Q: An aspartate juts from a loop between two strands of the LTD domain of Drosophila melanogaster Lamin-C, facing an antibody Fv.

The target is: SEYSVNAAAKGDLEIIEADVEGRFIKLHNKGTEEINLTGWQLTRIAGDEELAFKFSRGSKVLGGASVTIWSVDAGTAHDPPNNLVMKKKWPVANSMRSVLANADKEDVASYDRVR

The starting Fv is: VH: EVQLVESGGGLVQPGGSLRLSCAASGFTFSDDDMNWVRQAPGKGLEWVGEIKTKSKSYTTHYAESVKGRFTISRDDSKNSLYLQMNSLKTEDTAVYYCARNRGGYPDDGPRPRGYLPWGQGTTVTVSS VL: DIVMTQTPLSLSVTPGQPASISCKSSQSLLKSIGRYMLNWVLQKPGQSPQRLIYEVSMQYSGVPDRFSGSGSGTDFTLKISRVEAEDVGVYYCMQDLTLITFGQGTKLEIK

Co-folded model of the target and the binder:
């Protein structure tokens, strides 16, 4: 089936992958400076559902590094700072939007998969 | 299953008053802003007003056409939304729907997304 | 108030053919990066309104794949790739950036 991916970011932290089966969403810091994620929020919107993951105190991503936020049933161990397992499953649908907001509630990255 | 059930409609003379109710179930009512939307016979949808959640001090806003005459309130303990309509005019004749709107970011799991003026509505007829 | 203007106000379409409905807002509906607060609602004959699309292009569950939305800024479009008899009704665009306003509606009929 045909679909498109549309992604955007205001800074160095990008959403680079959103698994179509909802197993994870992956962020990548393309810059050289560490980014403090305390209070940031990653939200998935799919069909009728919306789910947010709020980064806990101490969350970070080093320059050049990635952080993956795994669904509860993905079979991956919680291993901060790079592998975070949330208590819920990322919802999925044919059209999905993932949005990253900073601690000030400003949306700074998005990743859409649209049919 | 999300349900919104409107009641309290009826026939009323111009200048009269009527109070509509909306009973909500299937979602955390207190987390969502609530709205009234109406549809005059043969016409399109018209937003009437909103009431925010407790965290936003239950702030209300109204369409210009009803401002000063209609008052929206809510009772979170009863999962109920109300519309007090005073000084009714024939132009207020419509089917009235209640609808929810998501407030803020969710903290603890998936929640229904979007705007839902869903239900059968309740009919208000303002006529001599 | 943000004014929403739909064109056309009426469409008559042969089954299997595409349909397109335009919606213009009096000001930008941009909320944040990549996010425009434009929604589409369908009211089938004799029924209450039902949701179709939120935030320009995101389908609600159960909405057929033949419905798609696009647009940005002040200009938005709903397309139905192959109209079916069940698609008859009135389509409204609706903004929820600042309060809520609806377009006038577009009546879709089968000819």
């Amino acid at each position: 089936s045909e679909y498109s991916v549309n992604a955007a970011a205001k800074g160095d932290l990008e959403i680079i992958e959103a698994d179509v089966e909802g197993r994870f969403i992956k962020l990548h810091n393309k810059g050289t400076e560490e980014i403090n994620l305390t209070g940031w929020q990653l939200t998935r919107i799919a069909g009728d559902e919306e789910l947010a993951f709020k980064f806990s105190r101490g969350s970070k991503v080093l320059g050049g590094a990635s952080v993956t936020i795994w669904s509860v049933d993905a079979g991956t161990a919680h291993d901060p700072p790079n592998n975070l397992v949330m208590k819920k499953k990322w919802p999925v649908a044919n059209s999905m939007r993932s949005v990253l907001a900073n601690a000030d509630k400003e949306d700074v990255a998005s990743y859409d998969r649209v049919r | 299953e999300v349900q919104l059930v409107e009641s309290g409609g009826g026939l009323v003379q111009p200048g009269g008053s009527l109070r509509l109710s909306c009973a909500a179930s299937g979602f955390t009512f207190s987390d969502d802003d609530m709205n009234w939307v109406r549809q005059a016979p043969g016409k399109g949808l018209e937003w009437v007003g909103e009431i925010k959640t407790k965290s936003k001090s239950y702030t209300t806003h109204y369409a210009e056409s009803v401002k000063g005459r209609f008052t929206i309130s809510r009772d979170d303990s009863k999962n109920s939304l109300y519309l007090q309509m005073n000084s009714l005019k024939t132009e207020d004749t419509a089917v009235y729907y209640c609808a929810r709107n998501r407030g803020g970011y969710p903290d603890d799991g998936p929640r229904p997304r979007g705007y839902l003026p869903w239900g059968q509505g309740t009919t208000v007829t303002v006529s001599s | 108030d943000i004014v929403m203007t739909q064109t056309p106000l009426s469409l008559s379409v042969t089954p299997g053919q595409p349909a397109s409905i335009s919606c213009k807002s009096s000001q930008s509906l941009l909320k944040s990066i990549g996010r425009y607060m434009l929604n589409w609602v369908l009211q089938k004959p004799g029924q209450s309104p039902q949701r179709l699309i939120y935030e320009v292009s995101m389908q609600y569950s159960g909405v057929p794949d033949r419905f798609s939305g696009s647009g940005s800024g002040t200009d938005f479009t709903l397309k139905i790739s192959r109209v079916e008899a069940e698609d008859v009704g009135v389509y409204y665009c609706m903004q929820d950036l600042t309060l809520i306003t609806f377009g006038q509606g577009t009546k879709l009929e089968i000819k």

How do they meet?

A: With each chain numbered sequentially, that is target Asp48, between CDR-H3 and CDR-L2. CDR-H3 also reaches target Glu50, while CDR-L1 lies near target Asp107. All structures and outcomes here are computed, with no binding measurements behind them. Each mutant is compared with the template, the best design so far.

Q: Does VL Tyr60 to Phe, in CDR-L2, make a better binder?

A: No, it's predicted to be no different. Without its hydroxyl, the ring only grazes target Asp48, so the old packing there seems to contribute little.

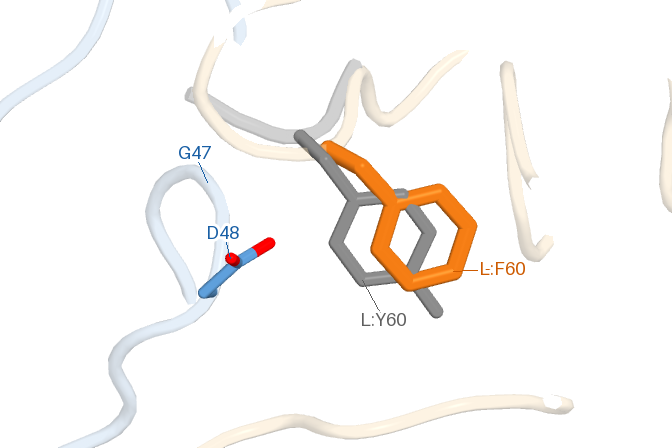
VL Tyr60 to Phe near target Gly47 and Asp48, with the old side chain gray, the new orange and the target blue. These views use one predicted model apiece and draw its polar contacts as dashes; the text counts only contacts that most of the models share.

Q: Does VL Tyr60 to His improve binding, or is it a liability?

A: It improves predicted binding and joins the template. Packing against target Asp48 becomes a hydrogen bond, which plausibly suits a carboxylate better.

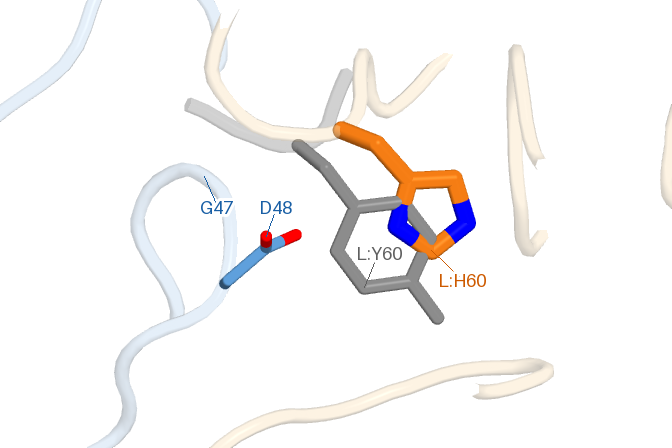
VL Tyr60 to His beside target Gly47 and Asp48.

Q: Does VH Pro112 to Asn, in CDR-H3, cost anything?

A: No, modelled binding holds. Proline hardly reaches target Asp48, whereas asparagine rests against it and hydrogen-bonds to its backbone. Contacts lost by VH Tyr105 and Pro106 may offset that.

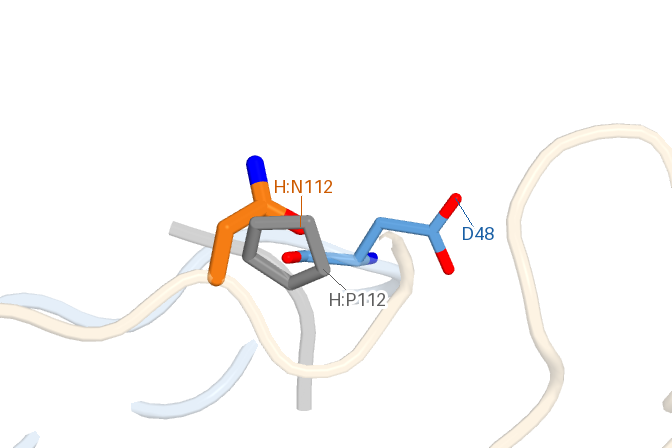
VH Pro112 to Asn beside target Asp48.

Q: How would you classify VH Arg111 to Val with VH Arg113 to Leu?

A: Predicted binding is decreased. Backbone hydrogen bonds to target Glu50 and Asp48, and Arg113's salt bridge to Glu50, give way to simple packing. Hydrocarbon likely suits this acidic patch poorly, though neither substitution can be blamed alone.

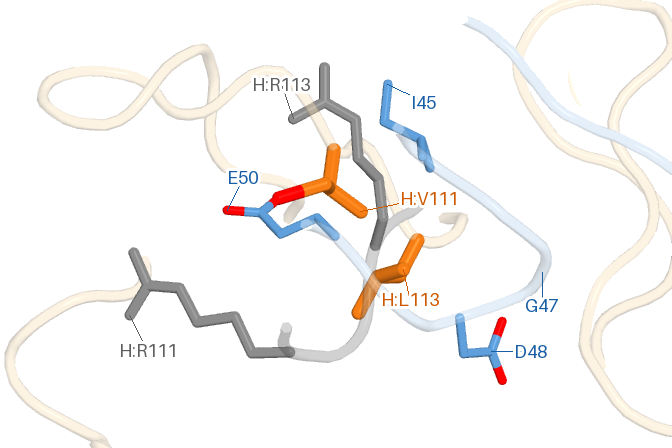
VH Arg111 to Val and Arg113 to Leu near target Ile45, Asp48 and Glu50.

Q: Does VH Pro110 to Tyr with VH Arg111 to Lys make a better binder?

A: No, it's computed to be about the same. Lysine keeps the backbone bond to target Glu50. Tyrosine reaches beyond proline to target Leu51, Lys88 and Pro91 and bonds to the Lys89 backbone, without net benefit.

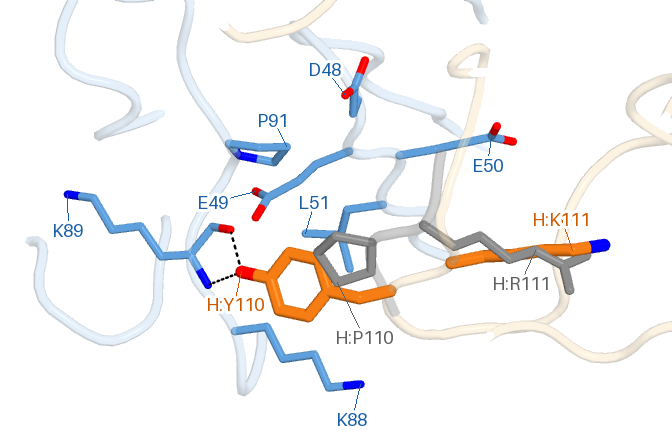
VH Pro110 to Tyr and Arg111 to Lys near target Glu50, Leu51, Lys88, Lys89 and Pro91.

Q: Is VL Tyr54 to His, in the framework, an improvement or a liability?

A: Neither; the prediction is neutral. Histidine gives up packing against target Ile45 and Gly47 but keeps the hydrogen bond to the Gly47 backbone, which may suffice.

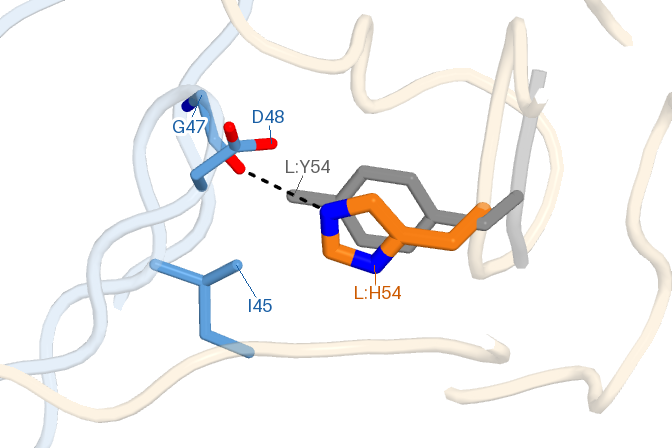
VL Tyr54 to His near target Ile45, Gly47 and Asp48.

Q: Does VH Pro110 to Tyr alone cost any binding?

A: No, it gains predicted binding and becomes the template. Where proline only skims the surface, tyrosine hydrogen-bonds to target Glu49 and lies against Leu51 and Lys88. VH Gly109 also gains a backbone bond to target Ala52. The earlier lysine at VH 111 apparently cancels this benefit.

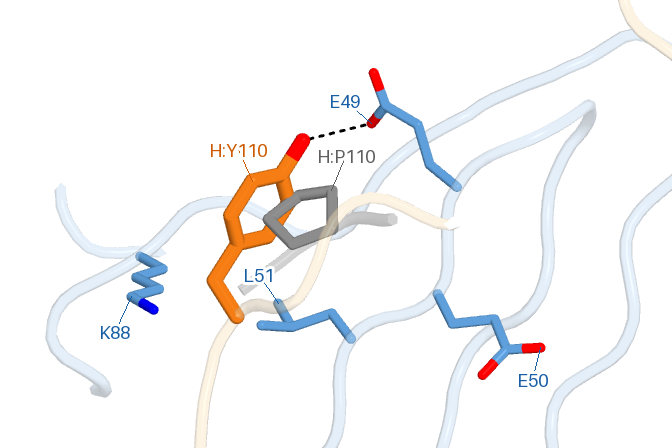
VH Pro110 to Tyr near target Glu49, Leu51 and Lys88, with the old binder overlaid on the new pose.

Q: How would you classify VL Gly34 to Asn, in CDR-L1, with VL Ser57 to Leu, in CDR-L2?

A: Modelled binding is increased, and both carry forward. Leucine keeps serine's contact with target Val114 and adds Asp112. Asparagine extends glycine's faint contacts toward target Asn6, Ala7 and Ala8. Fuller coverage of these strands may help, but the credit belongs to the pair.

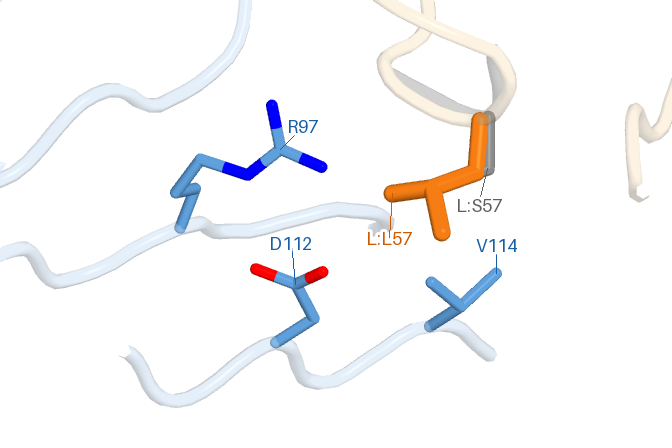
VL Ser57 to Leu near target Arg97, Asp112 and Val114.

Q: Does VH Tyr105 to Lys make a better binder?

A: No, it's predicted to be no different. Tyrosine hydrogen-bonds to target Asp107, while lysine finds no lasting partner, so that bond appears dispensable.

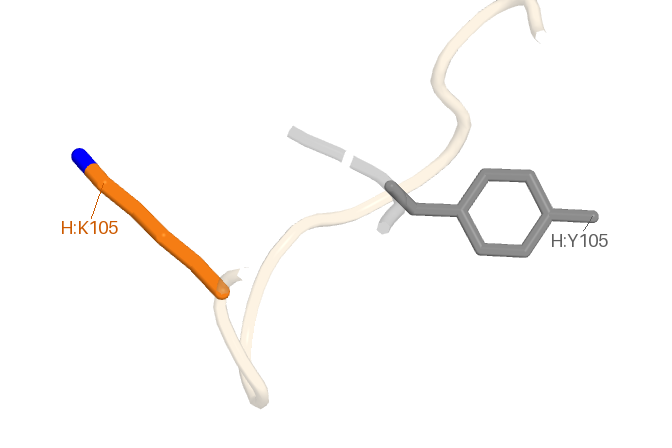
VH Tyr105 to Lys, with the old binder overlaid on the new pose and no target residue close enough to draw.

Q: Does VL Asn34 to Gln help or hinder?

A: Neither; computed binding stays level. The longer amide settles against target Asn6, Ala7 and Ala8, hydrogen-bonding to Ser110 and the Asn6 backbone. Losing the salt bridge from VL Asp65 to target Arg115 may balance this.

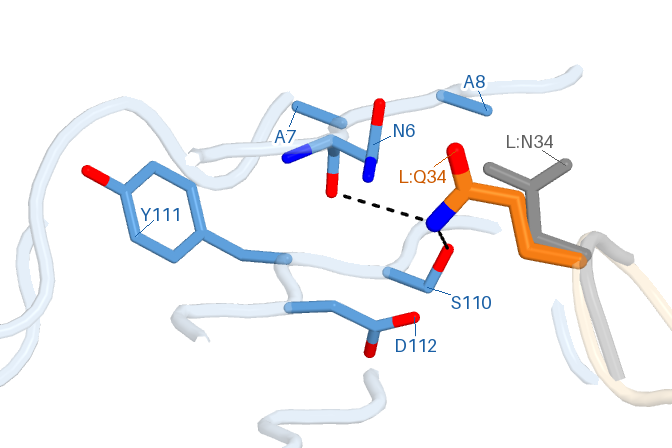
VL Asn34 to Gln near target Asn6, Ala7, Ala8 and Ser110.

Q: Does VH Pro106 to His cost anything?

A: No cost is predicted. Proline's backbone bond to target Gln41 disappears and histidine makes no stable contact, but VH Tyr105 now bonds to Gln41, perhaps compensating.

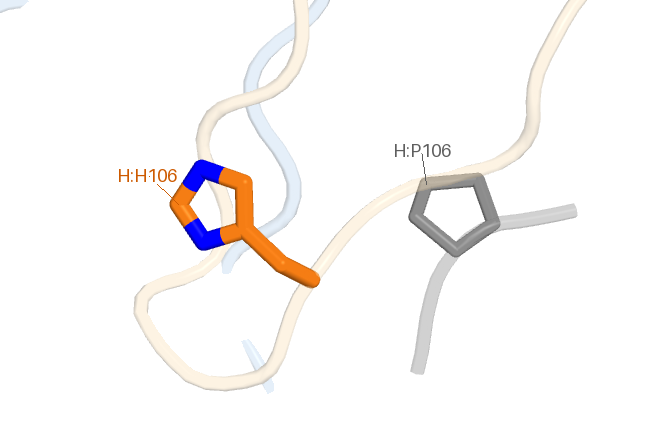
VH Pro106 to His, with the old binder overlaid on the new pose and no target residue near enough to show.

Q: Is binding increased, decreased or unchanged by VL His60 to Phe?

A: Probably decreased, in the prediction. Phenylalanine cannot keep the hydrogen bond to target Asp48, and neighbouring VL Ser61 loses part of its hold there. This fits histidine's earlier advantage over tyrosine.

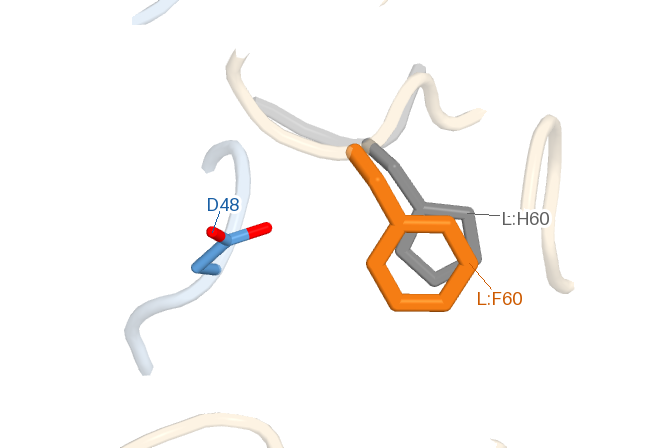
VL His60 to Phe beside target Asp48.

Q: Does VH Tyr105 to Arg with VH Asp107 to Pro make a better binder?

A: No, expected binding is much the same. Arginine replaces tyrosine's hydrogen bond to target Asp107 with a salt bridge and reaches target Gln41 and Lys105. VH position 107 stays peripheral with either residue.

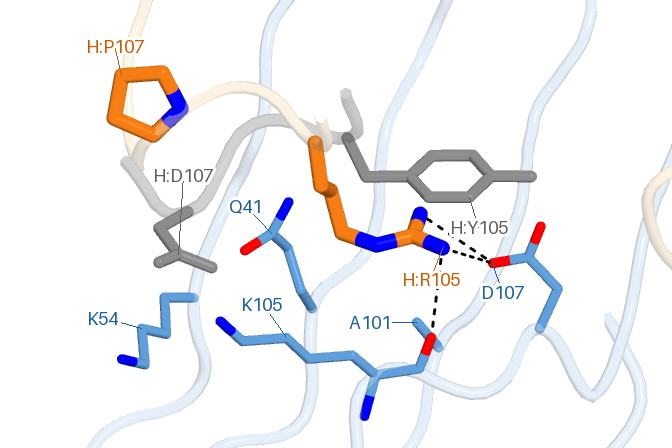
VH Tyr105 to Arg and Asp107 to Pro near target Gln41, Lys105 and Asp107.

Q: Does VL Asn34 to Ser improve binding, or is it a liability?

A: It's a predicted liability. Serine loses the light touch on target Asn6 and Ala7, and farther off VL Ser61 loosens from target Asp48. Neither residue at 34 makes firm contact, so the local contacts explain little.

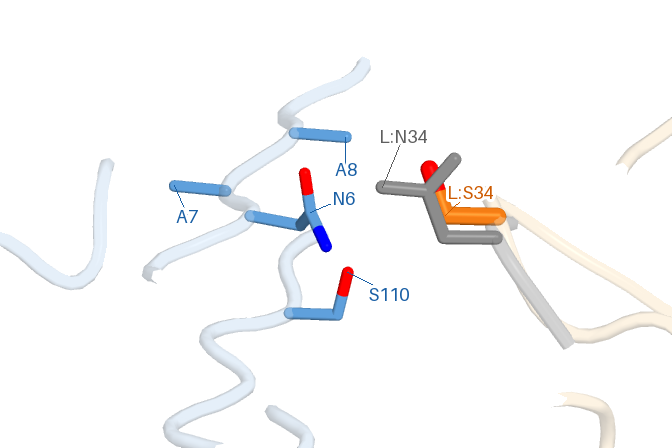
VL Asn34 to Ser near target Asn6, Ala7, Ala8 and Ser110.

Q: Does VH Asp108 to Trp with VH Tyr115 to Asn cost any binding?

A: No, modelled binding holds. Tryptophan, like aspartate, merely brushes target Gln41, Ala52 and Lys54. Target Asp48 loses both the tyrosine's packing and its bond to VL His60; the contacts don't explain why that is tolerated.

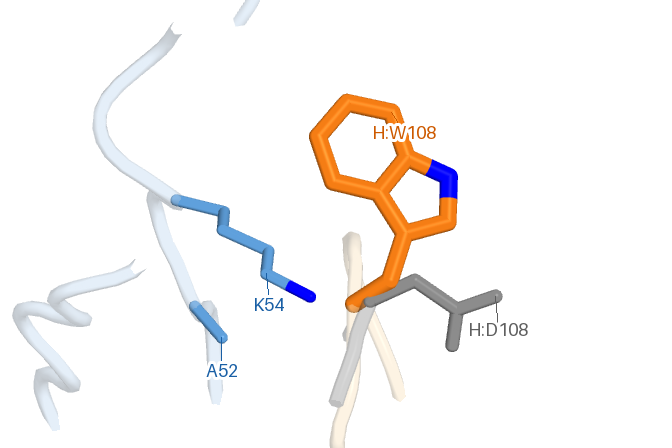
VH Asp108 to Trp near target Ala52 and Lys54.

Q: How would you classify VL Ile33 to Phe, in CDR-L1?

A: Predicted binding is decreased. Both side chains sit against target Ala8 to Lys10 and Asp107 to Ala109, but with phenylalanine, VL Ser32 loses its hydrogen bond and packing with target Asp107. The bulkier ring may displace its neighbour.

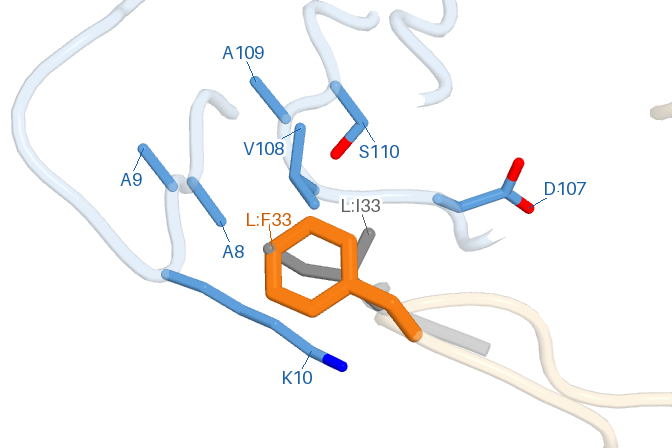
VL Ile33 to Phe near target Ala8, Ala9, Lys10, Asp107, Val108 and Ala109.

Q: Does VH Arg113 to Tyr make a better binder?

A: No, it's computed to be no different. In this template arginine lies against target Asp48 and Glu49 without a salt bridge. Tyrosine covers target Ile45, Glu49 and Glu50 and pairs with the Asp48 backbone, so charge here seems optional.

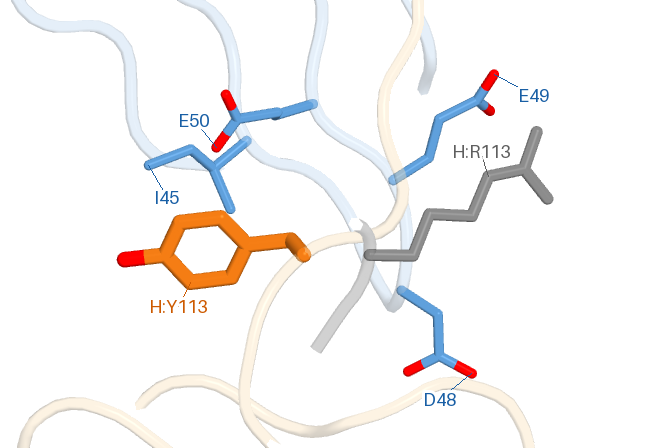
VH Arg113 to Tyr near target Ile45, Asp48, Glu49 and Glu50.

Q: Which design comes out best?

A: The one combining VH Pro110 to Tyr with VL Gly34 to Asn, Ser57 to Leu and Tyr60 to His. It is predicted to bind far better than the start, with a confidently modelled interface.

Its sequence is: VH: EVQLVESGGGLVQPGGSLRLSCAASGFTFSDDDMNWVRQAPGKGLEWVGEIKTKSKSYTTHYAESVKGRFTISRDDSKNSLYLQMNSLKTEDTAVYYCARNRGGYPDDGYRPRGYLPWGQGTTVTVSS VL: DIVMTQTPLSLSVTPGQPASISCKSSQSLLKSINRYMLNWVLQKPGQSPQRLIYEVLMQHSGVPDRFSGSGSGTDFTLKISRVEAEDVGVYYCMQDLTLITFGQGTKLEIK

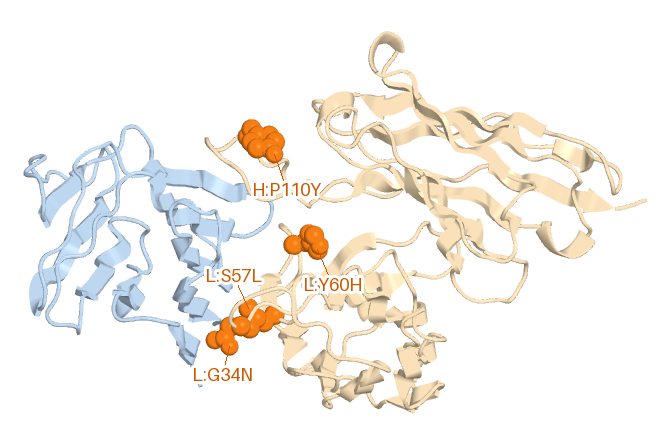
The final complex, with the target pale blue, the binder pale orange and side chains that differ from the start as orange spheres.

Q: What does this target want from a binder?

A: The predictions favor polar partners along target Asp48 to Glu50: VL His60 and Ser61 hydrogen-bonding to Asp48, and VH Arg102 and Arg111 pairing with Glu50. They favor tyrosine at VH 110 alongside Arg111, although its own contacts are not prominent in the final model.

Across the target's strands, they favor compact, branched isoleucine at VL 33, and an amide at VL 34 together with leucine at VL 57. VH 105 to 108 tolerates varied side chains, and extra contacts there bring no predicted gain.

They disfavor phenylalanine at VL 33, serine at VL 34, replacing both VH Arg111 and Arg113 with aliphatic residues, and probably phenylalanine in place of VL His60.